The target is a response regulator transcription factor from Luteibacter.

Target sequence: MPLKVILADDHPLVLVGGALALRTAHIEVEGEASSADELLAMLADRPCDVVVTDFLMPSDRQDDGFALLETIMKEYPGRAVVVLTMINRPAALMTMLHRGVRGIVDKRASMEELPVAVRAVAAGETYLSETLLDILHETDEVSEAMPGADLSPREKEVIRLFVAGMSLQEIAEREGKSVKTISRQKRDAMRKLGVDHDGLLLDFVRDHGLV

Starting binder: GRRVDYGFYRKMWENFERNVREKGEDFGRALLFVALYRVLRKEYGVPRSAVHRVAAARTYDEYMREVERALA

Predicted structure:
């Protein structure tokens, strides 16, 4: 059976263009809503696999798009949500993801991206426009998902100095510590990074930019 | 050299599993995807479709296999 989508946006050209792109990709458009209230009424009335919604739409009851998203997620937890938006603020995008939005599509991108996003999200994948990925990948939340998030400040400093070419003896003298202490800190850092010898450590830091 | 740092990607998967436990599967998946984008796409120039395949893996074995394929 084809995927079923309800598409919501308060701009008629986005609705027309989005619906055309979806139908051309053999995705059924079960409804086109021009407001948050209209969208919620459609969700109560008809089935869909994916909701595609603008983040900010006119509503009598809601001041921001997070209230709408919370309502959809709470009342229709089985329906995947794609946000189609002009928003480019890292904190807002990250909050959308935290609330369970599975796709975020940049409105400035081609409407042909929308069917790709819908299919990915329906398959259980995350979809993000590349312009939004460029914004998100340097956030603290993403840094905590990277290897080495659990390195102590001391461990980071030892790795930085070692990759810069200092011997363990030189680092120990600089830090006022024993070589044994520096060696243990380097070994602990390497274990946390998932690297098991110096050649890999040097290549790894150069390739990934951890220091 | 361009070799696969298996320990690095294993640690990334471990962080993913922790994020799923603590923050839910949807958000954990999103963080894994953006982290993989940062490494595979931005640093190594891997095609976006390959990043999606790695990020969609359901098991560690599938994940590591897709990492190897992307970096080949």

All structures and binding outcomes here are computed predictions, and none has been checked by experiment.

## Step 1

Q: What do D26->L + R38->P, both in helix 2, do to the starting binder?

A: Predicted affinity is far lower. Leucine gives up the salt bridge to target R102, and proline loses arginine's hydrogen bonds to target S143 and the H137 backbone. Proline may also distort the helix.

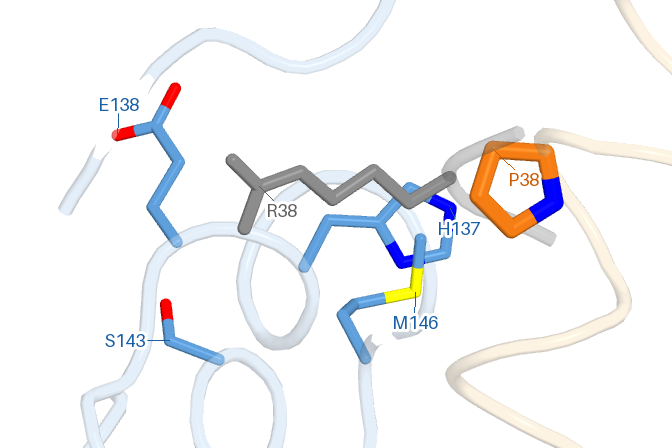
R38->P near target H137, S143 and M146, with the old side chain gray, the new one orange and target residues blue. The close-ups each come from a single predicted structure, whose polar contacts are dashed; only those that persist from model to model count as bonds in the text.

## Step 2

Q: What about L31->R alone, in helix 2?

A: This is expected to be a far weaker binder. L31 rests against target E141, so arginine might seem a natural partner, but no reliable bound arrangement emerges to explain the drop.

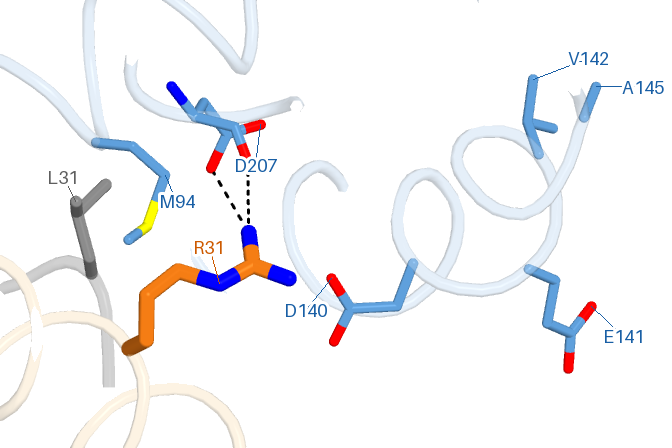
L31->R near target M94, E141 and V142.

## Step 3

Q: Suppose helices 2 and 3 take Y37->N + R48->V?

A: Predicted affinity is about the same, and the incumbent stays. Position 37 loses hydrogen bonds to target E130 and D134 but still touches L133, while position 48 releases the target's L128 backbone. Those bonds appear dispensable here.

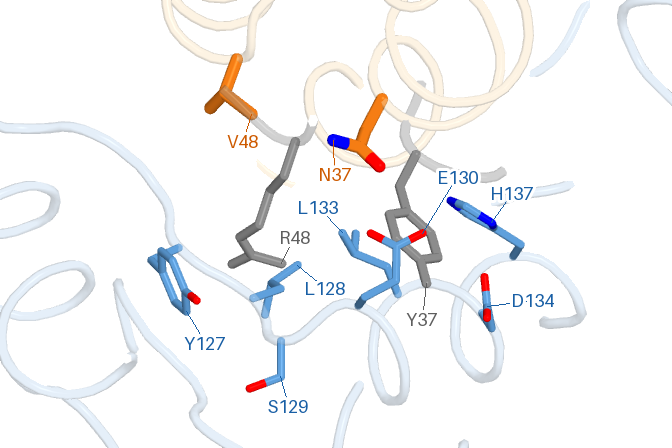
Y37->N + R48->V near target L128, E130, L133 and D134.

## Step 4

Q: Does K42->R in helix 2 make a difference?

A: Hardly any in predicted affinity, so lysine remains. Either positive side chain forms a salt bridge with target D134, and arginine's added hydrogen bond to target H137 brings no evident benefit.

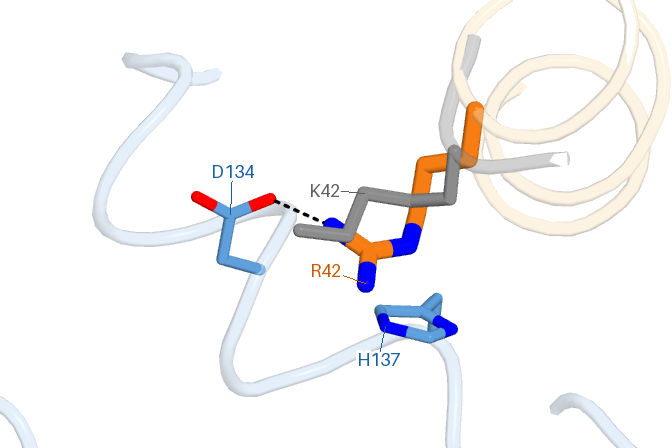
K42->R beside target D134 and H137.

## Step 5

Q: How does helix 2 fare with Y37->I + R38->F?

A: Predicted affinity is lower. Both hydrophobic replacements touch target L133, but their side chains cannot supply the hydrogen bonds to target E130, D134, H137 and S143. Since step 3 tolerated losing Y37, the arginine is the likelier cost.

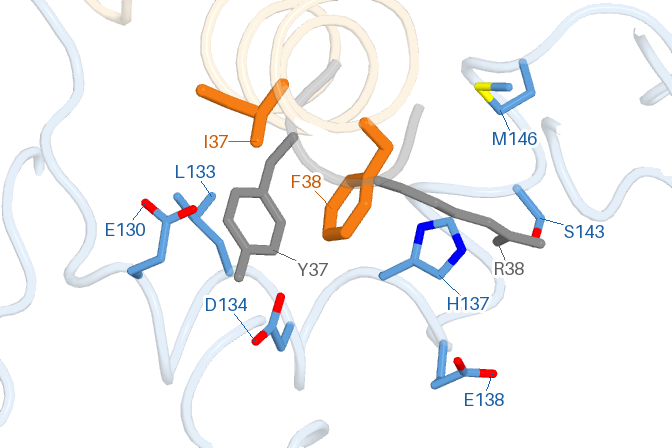
Y37->I + R38->F near target E130, L133, H137 and S143.

## Step 6

Q: What follows from N15->I + A35->E, in helices 1 and 2?

A: A weaker binder is expected. Isoleucine cannot reproduce asparagine's hydrogen bonds to the target backbone at A145 and M146, and glutamate brings a charge against those same nonpolar residues. Either could be responsible.

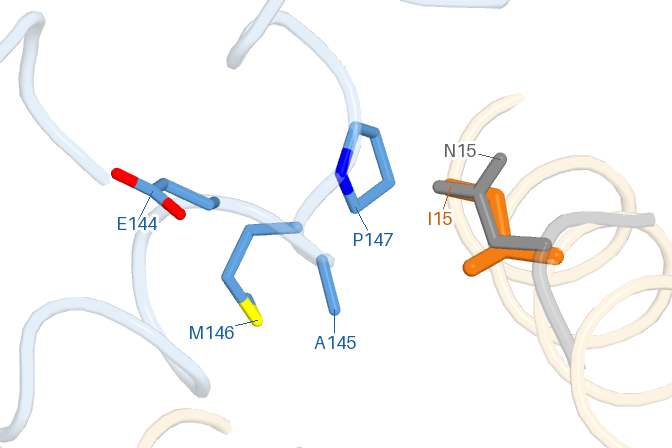
N15->I near target A145, M146 and P147.

## Step 7

Q: And K11->Y + R29->W, which put aromatics in helices 1 and 2?

A: Predicted affinity comes out lower. Tyrosine leaves target K192 for F204, H208 and L210, while tryptophan, like the arginine before it, only grazes target T126. The binder shifts and its F8 loses target P147 and F204, which may explain the decline.

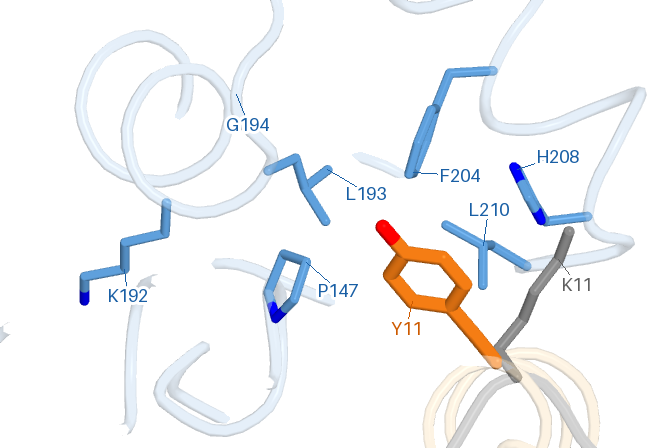
K11->Y near target P147, K192, F204 and H208.

## Step 8

Q: Where do F27->I + K42->H, both in helix 2, leave the design?

A: It is expected to be a weaker binder. The smaller isoleucine keeps target L97 and H98 but no longer reaches M94. Histidine, mostly uncharged, forfeits the salt bridge to target D134, so both mutations may contribute.

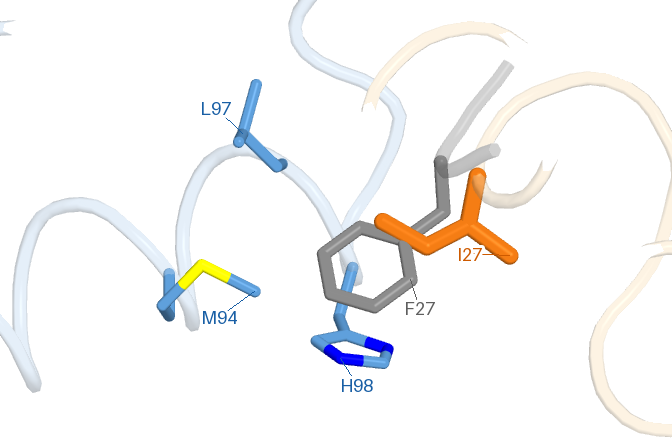
F27->I beside target M94, L97 and H98.

## Step 9

Q: What if helix 2 takes F27->H + E43->R?

A: Predicted affinity is lower. Histidine hydrogen-bonds to target H98 and E141 but abandons M94 and L97, and position 43 moves from target H208 to D207. With step 8, this suggests that the nonpolar M94 patch prefers phenylalanine, though neither step isolates it.

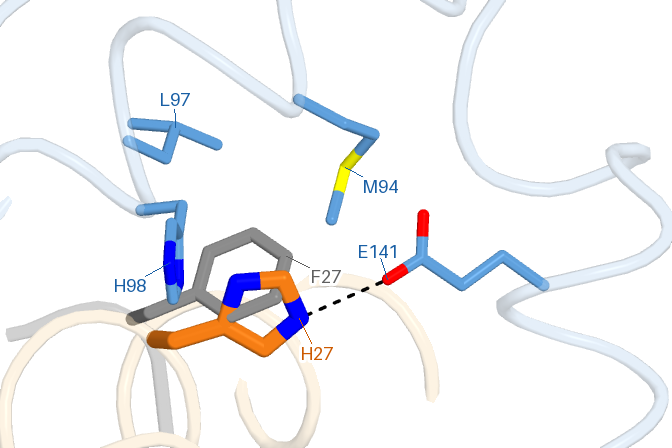
F27->H near target M94, L97, H98 and E141.

## Step 10

Q: How do K11->Q + L31->V, in helices 1 and 2, compare with the incumbent?

A: They are expected to make a weaker binder. Glutamine keeps target P147 but loses K192, and valine only brushes target E141. Both side chains are shorter, so lost reach is a plausible cause.

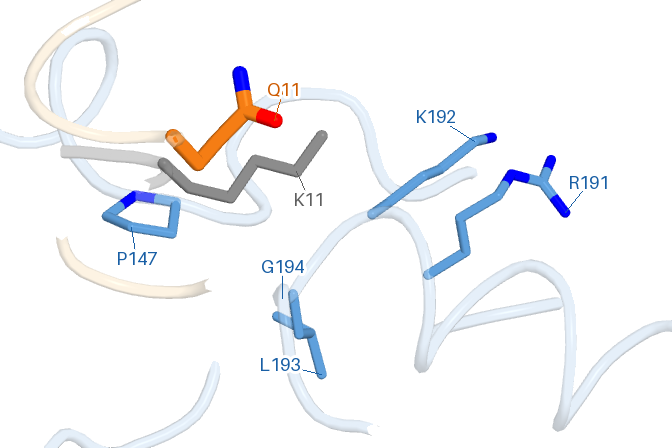
K11->Q near target P147 and K192.

## Step 11

Q: What does A30->L do in helix 2?

A: It leaves predicted affinity essentially level and is not kept. Leucine retains target L97 and adds R102, but nearby binder residues F33 and V34 lose target L128 and L136 respectively, perhaps cancelling the gain.

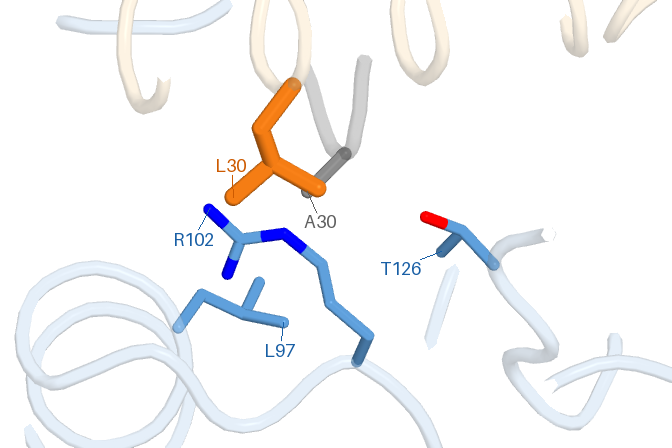
A30->L near target L97, R102 and T126.

## Step 12

Q: What about D5->Y, in the binder's opening loop?

A: Predicted affinity is higher, and this becomes the incumbent. Aspartate scarcely met the target. Tyrosine lies against target L200, D203, F204, D207 and H208, hydrogen-bonding to D207 and the D203 backbone, while binder R3 gains a salt bridge to D203. A neutral ring with a hydroxyl probably suits this partly greasy, partly acidic surface better than a negative charge.

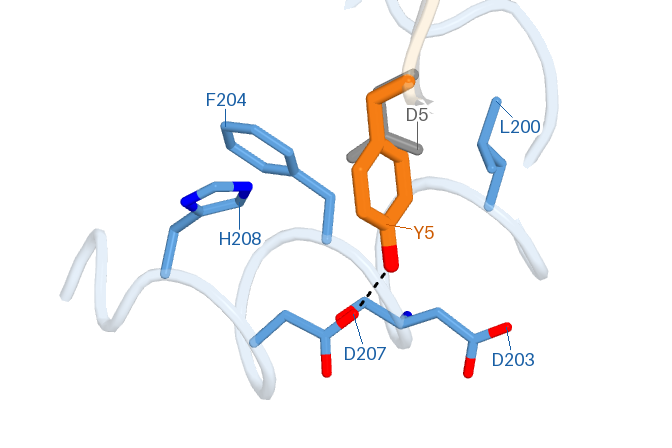
D5->Y beside target L200, D203, F204, D207 and H208.

## Step 13

Q: What comes of R3->V + R38->N, in that loop and helix 2?

A: A far weaker binder is expected. Valine drops the salt bridge to target D203 and nearly lets go of L200. Asparagine still hydrogen-bonds to target H137 but loses S143, presumably for lack of length.

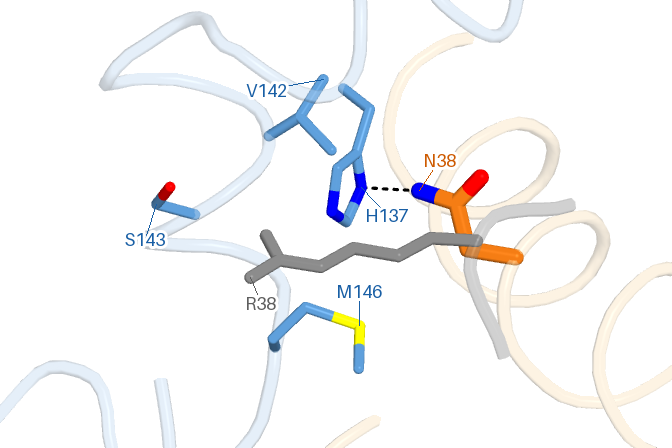
R38->N near target H137, S143 and M146.

## Step 14

Q: How do V34->I + R48->V, in helices 2 and 3, turn out?

A: Predicted affinity is higher, and both are carried forward. Isoleucine keeps target L133, L136, H137 and V142 and adds L128, while position 48 gives up its hydrogen bond to target Y127. Fuller hydrophobic packing at 34 is a reasonable explanation, though that mutation is never tested alone.

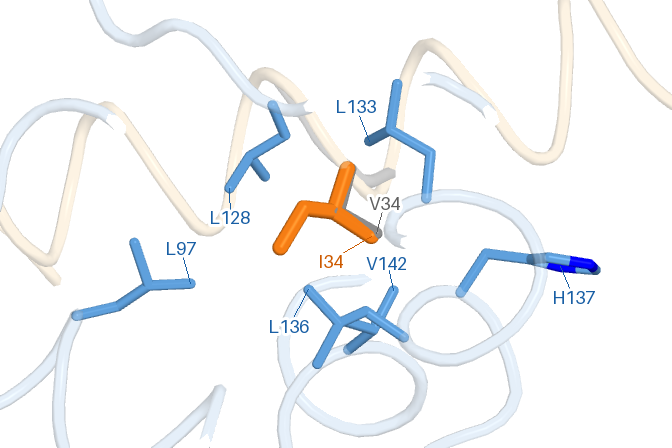
V34->I among target L128, L133, L136, H137 and V142.

## Step 15

Q: Does I34->L, at the same helix 2 site, change anything?

A: Predicted affinity is much the same, and isoleucine stays. Leucine touches the same target residues, suggesting that nonpolar bulk matters more here than where the side chain branches.

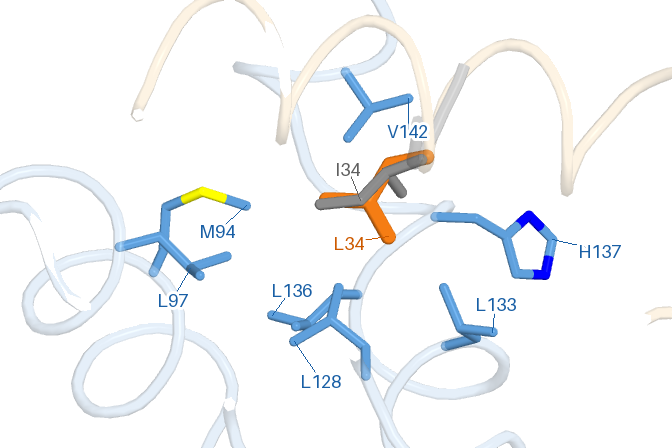
I34->L among target L128, L133, L136 and V142.

## Step 16

Q: What happens with Y5->N + D26->P, in the opening loop and helix 2?

A: Predicted affinity barely moves, so the incumbent stands. Asparagine loses tyrosine's packing and hydrogen bonds. Proline sits against target G100 and R102, and binder E25 takes over the salt bridge to R102. That may compensate, but given step 12, the contacts do not fully explain the tie.

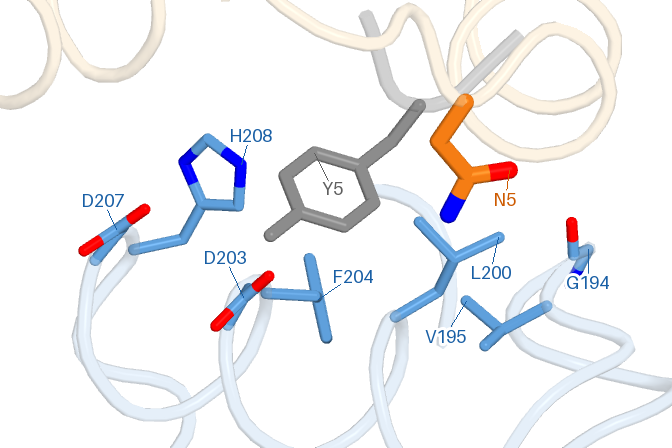
Y5->N near target G194, L200, D203 and D207.

## Step 17

Q: And R18->M + R38->L, in helices 1 and 2?

A: Predicted affinity is far lower. R18 only skimmed target E144, and methionine makes no lasting contact. Leucine still lies against target H137 and M146 but lacks arginine's hydrogen bonds to the H137 backbone and S143, which points to those bonds as the main loss.

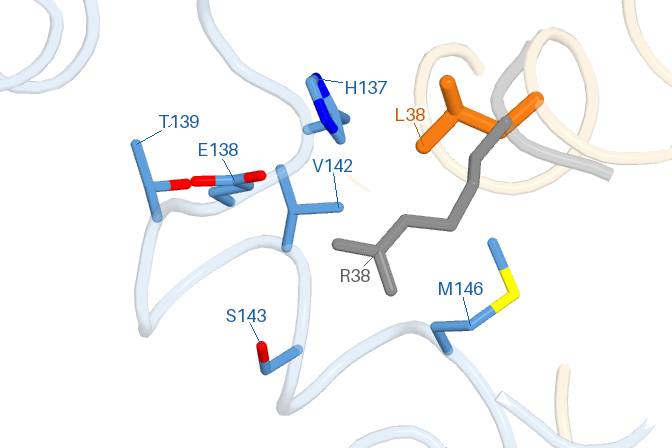
R38->L near target H137, S143 and M146.

## Step 18

Q: What do F33->L + Y44->S do in helix 2?

A: The result is expected to be a stronger binder, and both are kept. Leucine holds target T126, L128 and L133 but releases Y127, and serine loses the hydrogen bond to target H208. Elsewhere, binder K11 reaches target G194, binder V48 meets target E130, and binder H52 hydrogen-bonds to the target's L128 backbone. Smaller side chains may let the binder settle better, since the local contacts alone do not explain the gain.

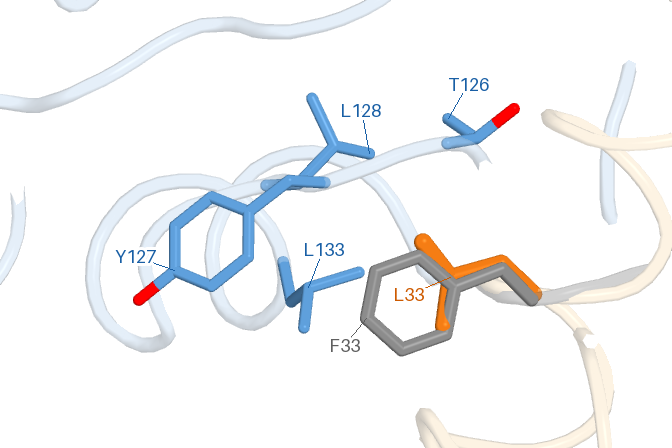
F33->L beside target T126, Y127, L128 and L133.

## The resulting design

The best design overall carries D5->Y + F33->L + V34->I + Y44->S + R48->V, and its predicted affinity is far higher than the starting binder's.

Final sequence: GRRVYYGFYRKMWENFERNVREKGEDFGRALLLIALYRVLRKESGVPVSAVHRVAAARTYDEYMREVERALA

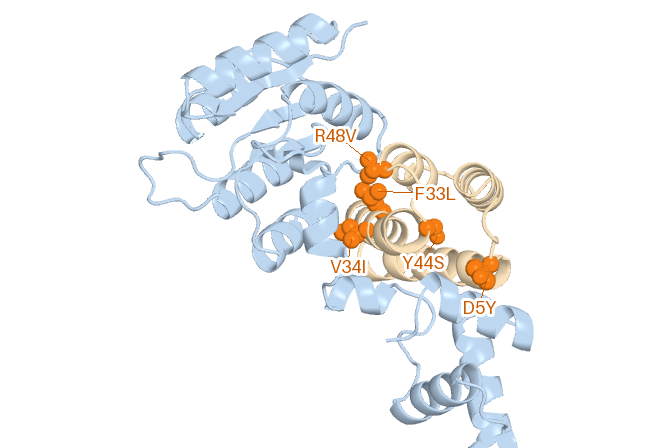
The final complex, with the target pale blue, the binder pale orange and side chains that differ from the start as orange spheres.

## What the target wants

The predictions favor a hydrophobic face on binder helix 2: phenylalanine at 27 against target M94 and L97, leucine at 31, and isoleucine or leucine at 34 among target L128, L133 and L136. Leucine at 33 is favored together with serine at 44.

Beside that face they favor arginine at 38, hydrogen-bonded to target S143 and the H137 backbone. Every variant lacking it has lower predicted affinity, although each carries another mutation. Lysine or arginine at 42 suits target D134.

Toward the binder's N terminus, tyrosine is preferred to aspartate at 5, against the target helix around F204, though asparagine with proline at 26 ties it. Paired mutations also suggest keeping binder R3, K11 and N15.

The predictions argue against arginine at 31, proline at 38, and hydrophobic replacements at 15 or 38, where polar side chains reach the target's backbone.